Engineer: The target is the ZU5 domain of the rat netrin receptor UNC5A: NMAYGTFNFLGGRLMIPNTGISLLIPPDAIPRGKIYEIYLTLHKPEDVRLPLAGCQTLLSPVVSCGPPGVLLTRPVILAMDHCGEPSPDSWSLRLKKQSCEGSWEDVLHLGEESPSHLYYCQLEAGACYVFTEQLGRFALVGEA

The starting design is an 86-residue minibinder: GSDDDRPFTIYFPDGRSVSANSLKELRRKLRVFLRQIMNGNTSADDLLSAIENDTSDDRYYERFPSESLLRLFIRFLRFQGFEVRE

Predicted complex (target, then binder):
Amino acid sequence: NMAYGTFNFLGGRLMIPNTGISLLIPPDAIPRGKIYEIYLTLHKPEDVRLPLAGCQTLLSPVVSCGPPGVLLTRPVILAMDHCGEPSPDSWSLRLKKQSCEGSWEDVLHLGEESPSHLYYCQLEAGACYVFTEQLGRFALVGEA
Amino acid sequence: GSDDDRPFTIYFPDGRSVSANSLKELRRKLRVFLRQIMNGNTSADDLLSAIENDTSDDRYYERFPSESLLRLFIRFLRFQGFEVRE
């Protein structure tokens, strides 16, 4: 449920086998002259306290990419599976990220993006791609 | 409306290209590219084949469209050696 890799300015791809979880690090996302040891972690539900309102449902695993706080000069792309289903009565979707203080925040309401957002999320059937300039812990949540 | 019906050309690093006649078509093709790139497939042959064989469901695309997301992904592609021209 975990993967590690060492990367420099050339970037690369890190994945947790058989989970649908991967991280693409494009060239120059890691500054030249730096070497980062990047990790991915798939969290068990009992190990994570993600608060959900009664109308909210977790639609993806909870995934960490880190270490938090490292400088990225370009977005990286986190892939994770999801079980959301579009329909006329479909979900209001939110990307949640855990802050450095440990609280969970809505960092993106899908479909309501603006140019000032630091995050982007592309949904496909069964896959969610998160573009982010900050490593951290993420989850996709639906609200009926 | 009318802004969605304008031409785009995506140039591959090897000089080949593919066109789109609208923002919707461009977004669809770029989503296919994203899927391929995330799977490690970055050659022009792989990307062109993936577009030609794409059978993906567009319901998520139409549900969650965003022009700002398109702009961010185009910036990502330029670091991979592609060019996108309007």

How does it sit?

Analyst: Every structure and outcome here comes from a model's assessment of the interface, not from measurement. On the binder's first helix, Leu34 and Met38 lie against the target's Ile77 and Tyr129, while Arg31 and Arg35 form salt bridges with its Glu124. The third helix covers the target's Tyr120 and Phe131, and a binder loop reaches its Pro86 and Leu123.

Engineer: The first trial is R35K/N39Y. Arg35 has that salt bridge, and Asn39 grazes the target's Arg13. What happens?

Analyst: Predicted binding is essentially unchanged, so the start stays. In a shifted pose, Lys35 keeps the bridge and Tyr39 hydrogen-bonds to the target's Asp81, but contacts lost by binder Leu34 and Met38 may offset that gain.

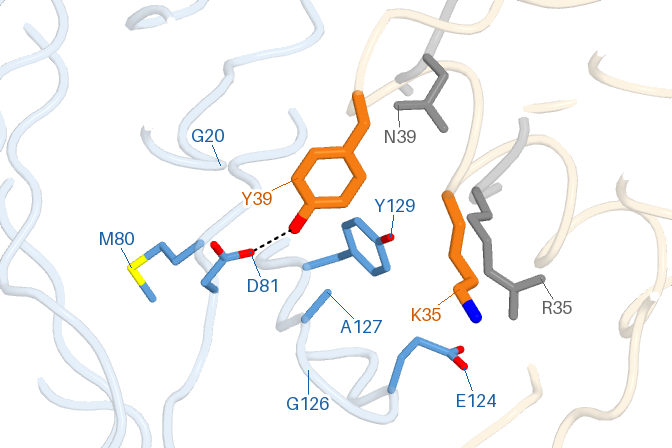
R35K/N39Y near target Asp81, Glu124 and Tyr129, with old side chains gray, new ones orange and target residues blue. Only one of the repeated predictions is pictured each time, with dashes for its possible hydrogen bonds; the text counts only contacts that most of the models share.

Engineer: What about M38F/Q80Y? Met38 touches the target's Leu24, Ile77 and Tyr129; Gln80, on the third helix, only brushes Pro26 and Pro27.

Analyst: Predicted binding is improved, making this the best design so far. The binder shifts, with Phe38 against the target's Tyr129 and Phe131. Tyr80 meets target Pro26, Arg74 and Phe131 and hydrogen-bonds to the Pro75 backbone. Both rings plausibly cover nonpolar surface better, though their contributions can't be separated.

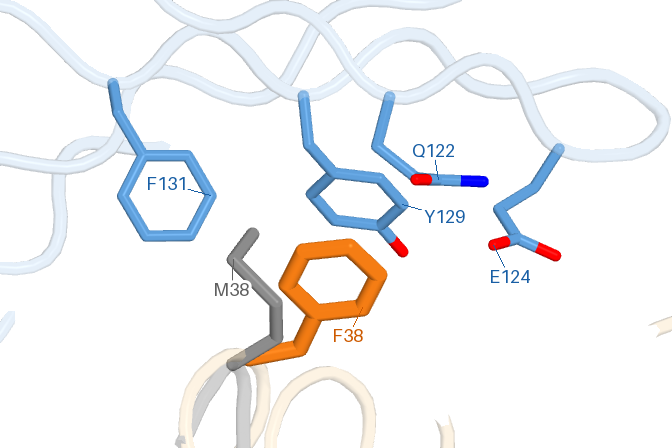
M38F near target Gln122, Tyr129 and Phe131, with the old binder laid onto the new pose.

Engineer: On that design comes F64K/L69Q. Loop residue Phe64 now hardly reaches the target, while Leu69, on the third helix, rests on its Glu113 and Tyr120.

Analyst: This comes out far ahead in the prediction, and both mutations carry forward. Gln69 keeps those partners and adds a hydrogen bond to Tyr120; Lys64 has no stable contact. Glutamine may suit this partly polar patch, and lysine may suit a position off the interface.

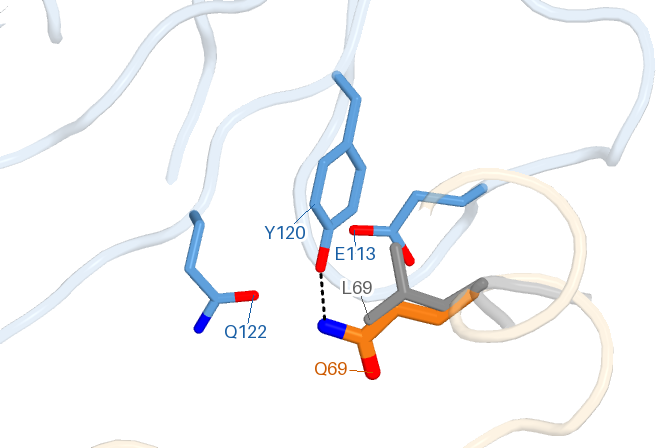
L69Q beside target Glu113, Tyr120 and Gln122.

Engineer: And F38I/Y60F? Phe38 now spans the target's Ser22, Leu24, Ile77, Ala79 and Tyr129, and loop residue Tyr60 touches its Pro86.

Analyst: Predicted binding is greatly reduced. The pose moves, and Ile38 retains only Tyr129 and a backbone hydrogen bond to the target's Arg13, while Phe60 meets its Glu124. A shorter, branched side chain probably cannot cover what the ring does, though Y60F may contribute.

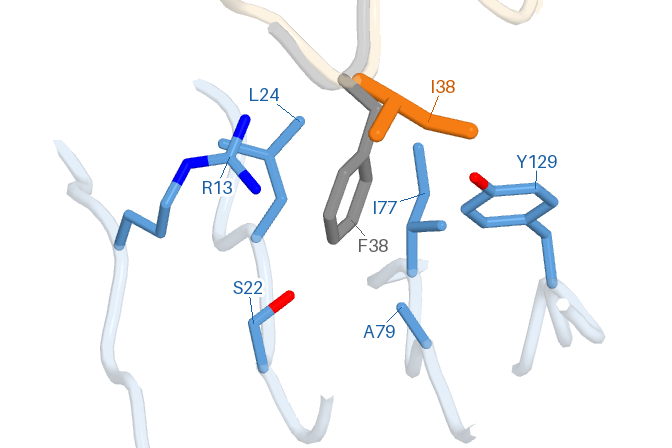
F38I among target Arg13, Leu24, Ile77 and Tyr129.

Engineer: In Y61M/F79P, loop residue Tyr61 starts against the target's Leu123, and third-helix Phe79 against its Arg74 and Pro75.

Analyst: The prediction is about level, so neither is kept. Met61 makes little contact, while Pro79 keeps both partners and forms a backbone hydrogen bond to Arg74. Proline may be tolerable because it sits near the helix end.

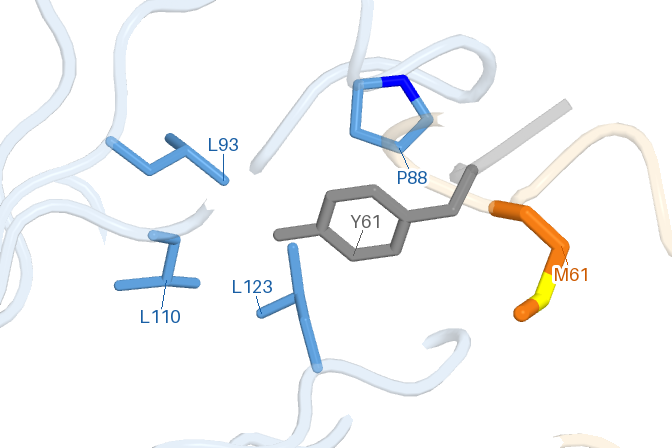
Y61M near target Pro88, Leu110 and Leu123.

Engineer: How does R31T/Y60L fare? Arg31 lies on the target's Gln122 and pairs with its Glu124; Tyr60 touches its Pro86.

Analyst: It is a poorer predicted binder. Thr31 hydrogen-bonds to Gln122 and Glu124 but cannot form the salt bridge, and Leu60 finds no lasting partner. Either loss could account for the decline.

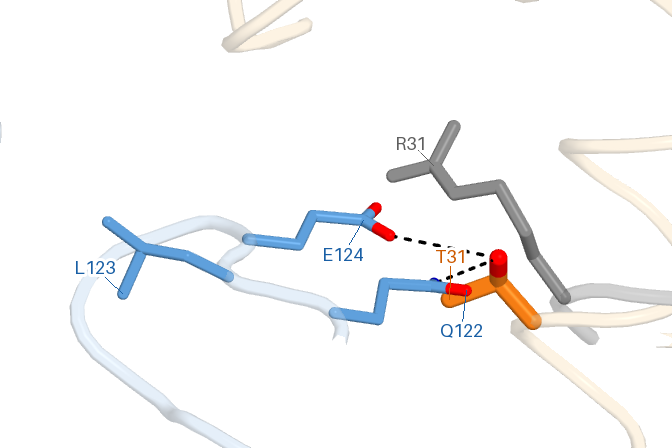
R31T beside target Gln122, Leu123 and Glu124.

Engineer: F73R/Y80R changes the third helix. Phe73 contacts the target's Tyr120, Gln122 and Phe131; Tyr80 contacts its Pro26, Ile77, Phe131 and Pro75 backbone.

Analyst: The pair is predicted to weaken binding. Arg73 keeps only Tyr120, with a hydrogen bond, and Arg80 merely skims the target's Pro26 and Pro27. Flexible, charged side chains seem poor substitutes for rings on this largely nonpolar surface.

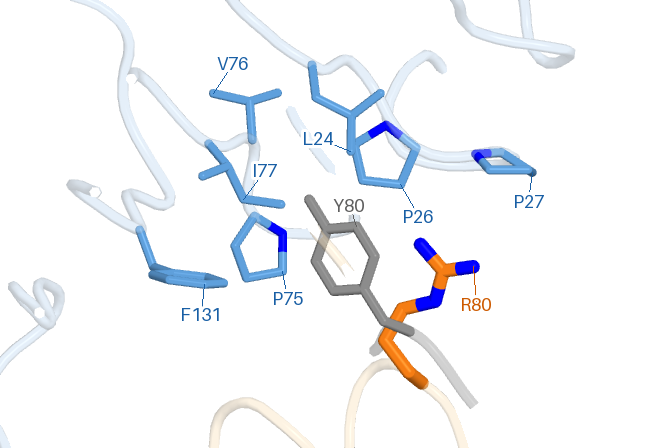
Y80R near target Pro26, Pro75, Ile77 and Phe131.

Engineer: What of N39E/L72G? Asn39 grazes the target's Arg13, while Leu72, on the third helix, nestles among its Glu113, Pro115, His117 and Tyr120.

Analyst: That variant is much less likely to bind, by the model. Glu39 still only grazes Arg13, Gly72 loses the whole patch, and binder Gln69 loses its hydrogen bond. Glycine probably leaves a gap and may also loosen the helix.

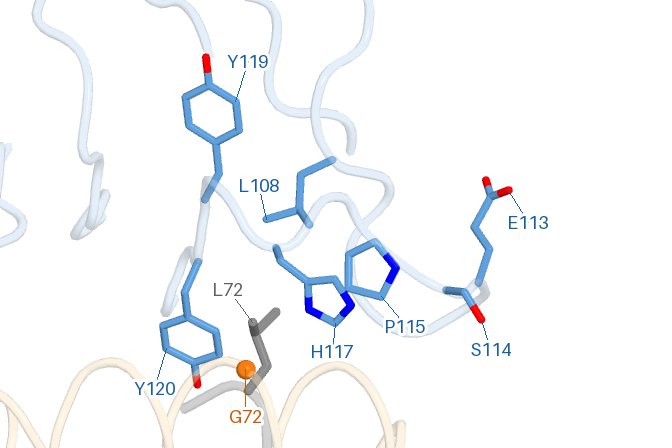
L72G among target Glu113, Pro115, His117 and Tyr120.

Engineer: Q69R/L72Y changes that same leucine, along with Gln69, which touches the target's Glu113 and hydrogen-bonds to its Tyr120.

Analyst: It falls far behind in the prediction. The pose shifts, Arg69 lacks the hydrogen bond, and Tyr72 lies on the target's Pro75, Tyr120 and Phe131. Binder Arg75 also loses its bonds to the backbone of target Pro115 and His117. Tyrosine may be too bulky for leucine's place beside that loop.

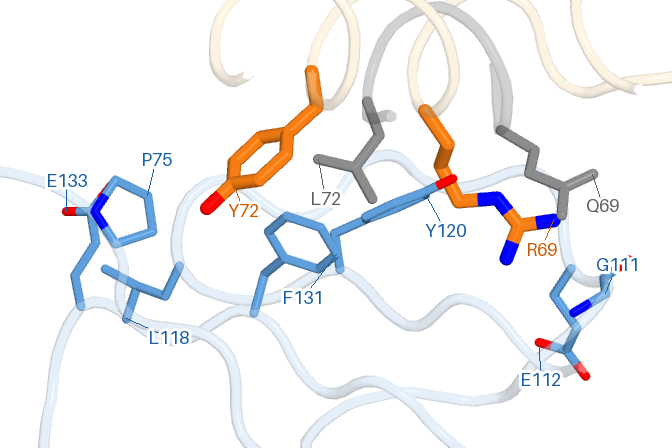
Q69R/L72Y near target Pro75, Tyr120 and Phe131.

Engineer: And E62Q/S66T? Neither of these binder loop residues has a consistent contact with the target.

Analyst: Predicted binding is slightly improved, and this becomes the best design so far. Neither new residue makes lasting contact, though binder Ser68 now rests on the target's Pro115. The contacts don't clearly explain the small gain.

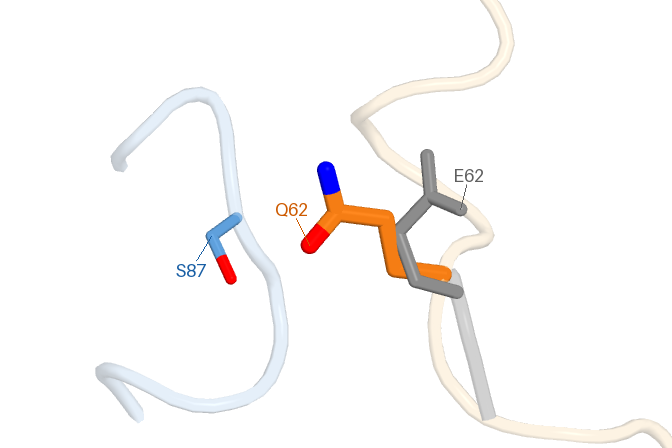
E62Q near target Ser87.

Engineer: From there, S68L/F73Y replaces third-helix Ser68, on the target's Pro115, and Phe73, on its Tyr120, Gln122 and Phe131.

Analyst: This is a much poorer predicted binder. In an altered pose, Leu68 meets the target's Glu113 and Ser114. Tyr73 hydrogen-bonds to Gln122 but leaves Phe131, and binder Leu34 loses packing too. Accommodating the hydroxyl or the larger leucine may displace the binder.

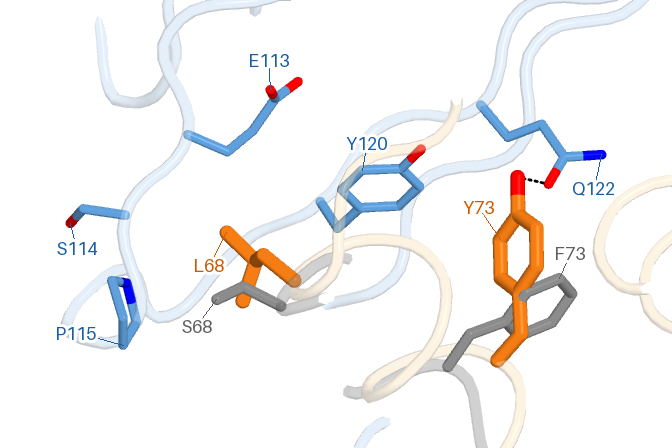
S68L/F73Y near target Glu113, Tyr120 and Gln122, with the old binder laid onto the new pose.

Engineer: What about F38M/F79S? Phe38 covers the target patch around Leu24, Ile77 and Tyr129, and Phe79 leans on its Arg74 and Pro75.

Analyst: Predicted binding is reduced. Met38 keeps the middle of the patch but misses the target's Ser22 and Ala79. As the pose changes, Ser79 moves to target Pro26 and Pro27. Giving up Arg74 and Pro75 may matter, though this trial can't assign the blame.

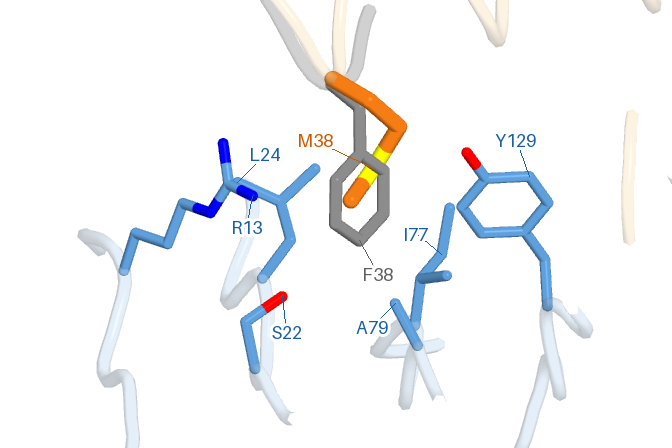
F38M among target Ser22, Leu24, Ile77, Ala79 and Tyr129.

Engineer: Next is S68R/Y80Q. Ser68 touches the target's Pro115; Tyr80 lies on its Pro26, Ile77 and Phe131 and bonds to its Pro75 backbone.

Analyst: By the model, binding is far less likely. The binder cannot be placed reliably, so there are no new contacts to interpret. Losing the tyrosine's ring and hydroxyl is a plausible cause, but so is adding Arg68.

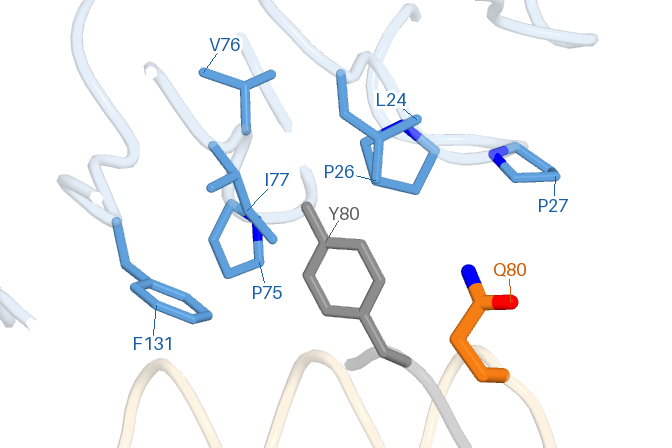
Y80Q with target Pro26, Pro75, Ile77 and Phe131.

Engineer: And S68R/F73L? That changes the serine on the target's Pro115 and the ring on its Tyr120, Gln122 and Phe131.

Analyst: Together they are predicted to weaken binding sharply. Arg68 gains a salt bridge with the target's Glu113, but binder Arg31 loses its own. Leu73 keeps Tyr120 and Phe131, yet it, Arg31 and Leu34 all miss the target's Gln122. The new charge pair apparently cannot make up for the disturbed packing.

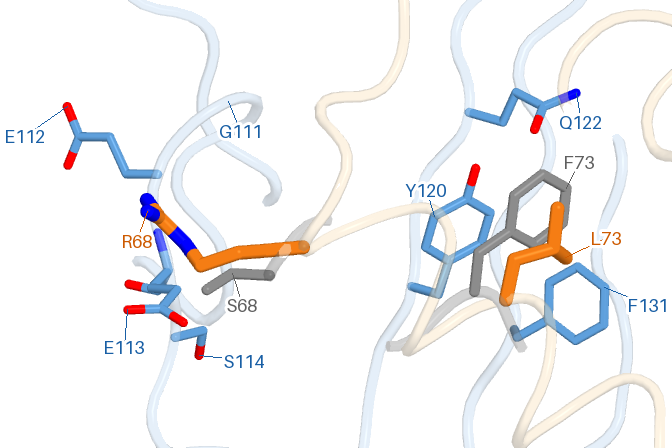
S68R/F73L near target Glu113, Tyr120, Gln122 and Phe131.

Engineer: F73R/Y80R now appears on the design carrying E62Q/S66T. Both rings start on the target's Phe131, with Phe73 also on its Tyr120 and Tyr80 on its Pro26.

Analyst: Here predicted binding is greatly reduced. Arg73 again bonds to Tyr120, Arg80 scarcely reaches the target, and neither covers Phe131. Lost nonpolar packing remains the likely reason.

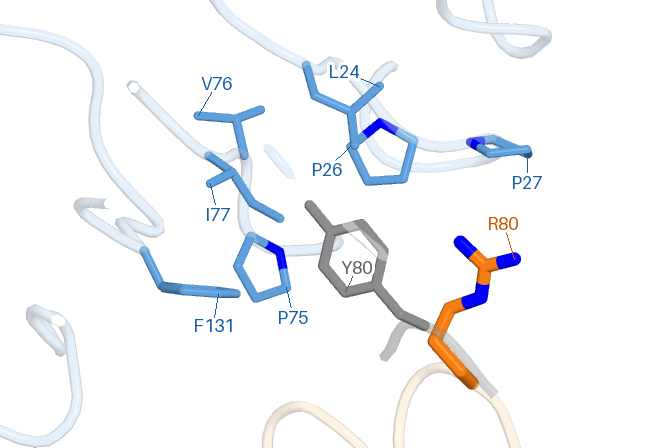
Y80R beside target Pro26, Pro27, Pro75 and Phe131.

Engineer: How about F38M/L72I? Phe38 spans the target's Leu24, Ile77 and their neighbors; Leu72 touches its Glu113, Pro115, His117 and Tyr120.

Analyst: Predicted binding is roughly unchanged, and the best design so far stands. Met38 holds the target's Leu24, Ile77 and Tyr129, and Ile72 keeps all of leucine's partners except Pro115. These similar hydrophobic residues seem adequate, which suggests that Ser79 contributes to the decline with F38M/F79S.

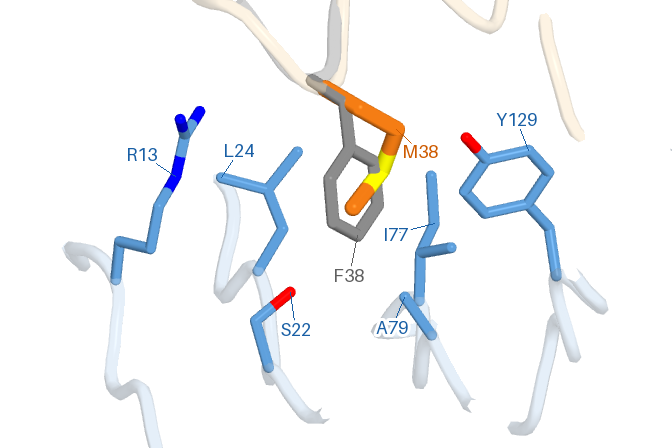
F38M near target Arg13, Leu24, Ile77 and Tyr129.

Engineer: F38D/R75D replaces the ring on that same patch and third-helix Arg75, which hydrogen-bonds to the backbone of target Pro115 and His117.

Analyst: It comes out far behind in the prediction. In a shifted pose, Asp38 forms a salt bridge with the target's Arg13 and hydrogen bonds to its Ser22 and Tyr129, but leaves Ile77 and Ala79. Asp75 loses the bonds to the loop. Those losses, and the cost of burying a charge, probably outweigh the polar gains.

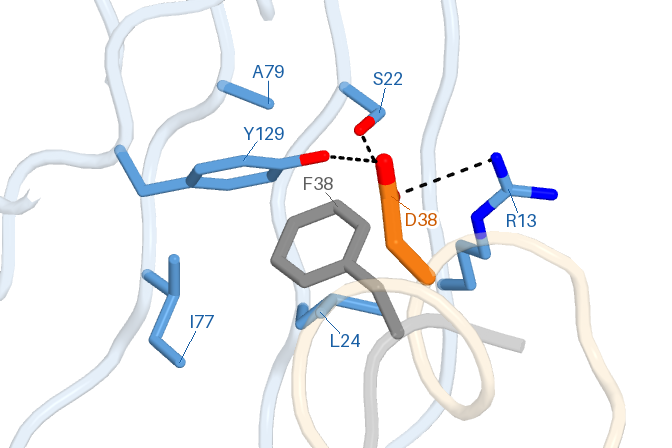
F38D among target Arg13, Ser22, Leu24 and Tyr129.

Engineer: And L72V/F73Y? Leu72 sits against the target's Glu113, Pro115, His117 and Tyr120, and Phe73 against its Tyr120, Gln122 and Phe131.

Analyst: The result is a far poorer predicted binder. The pose moves, and Val72 leaves the loop, touching just Tyr120 and Phe131. Tyr73 hydrogen-bonds to Tyr120 and Gln122 but again loses Phe131. Valine may be too short, and the hydroxyl may favor a less snug arrangement.

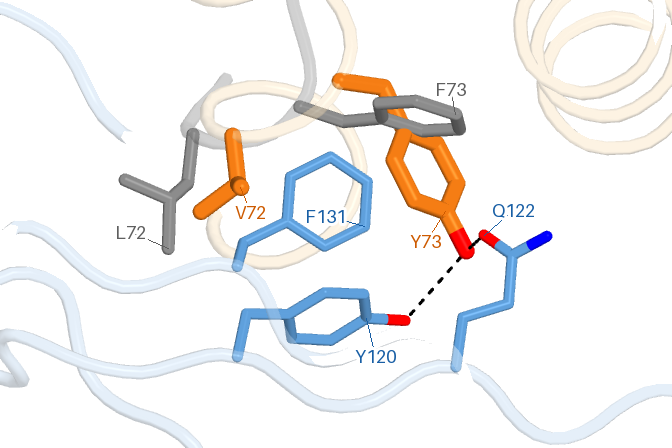
L72V/F73Y near target Tyr120, Gln122 and Phe131, with the old binder laid onto the new pose.

Engineer: Which design is best overall?

Analyst: The one carrying M38F/E62Q/F64K/S66T/L69Q/Q80Y, a far better predicted binder than the start, with a confidently modelled interface: GSDDDRPFTIYFPDGRSVSANSLKELRRKLRVFLRQIFNGNTSADDLLSAIENDTSDDRYYQRKPTESQLRLFIRFLRFYGFEVRE

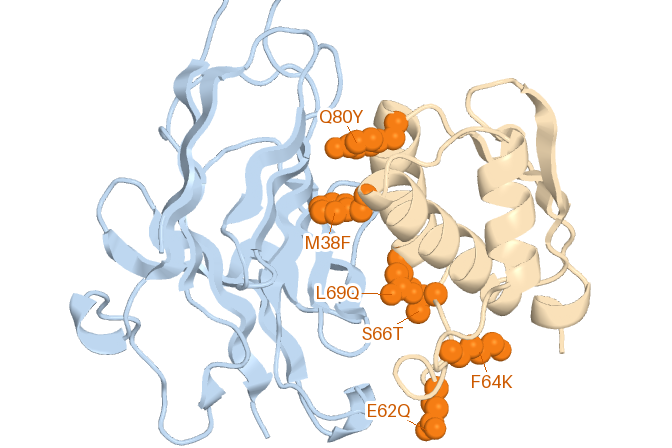
The final complex, with the target pale blue, the binder pale orange and side chains that differ from the start as orange spheres.

Engineer: So what does this target want from a binder?

Analyst: The predictions favor two helices laying hydrophobic side chains across the target's strands, with polar contacts around them. Because the mutations come in pairs, each position's preference is an inference.

On the first helix, they favor Phe38, or possibly methionine, over the target's Leu24, Ile77 and Tyr129. Leu34 packs alongside, and Arg31 pairs with the target's Glu124. On the third helix, Phe73, Phe76 and Tyr80 gather around the target's Phe131, with Tyr80 also bonding to its Pro75 backbone. Leucine or isoleucine at binder position 72 fits against the target loop around His117, supported by Arg75 and polar Gln69. Binder positions 35, 39 and 61 appear more forgiving, as does 79 if it keeps the target's Arg74 and Pro75.

The predictions disfavor variants with isoleucine or aspartate at 38, glycine, valine or tyrosine at 72, arginine, leucine or tyrosine at 73, no ring at 80, or a large residue at 68. Above all, they argue against trading nonpolar packing for an extra hydrogen bond or salt bridge.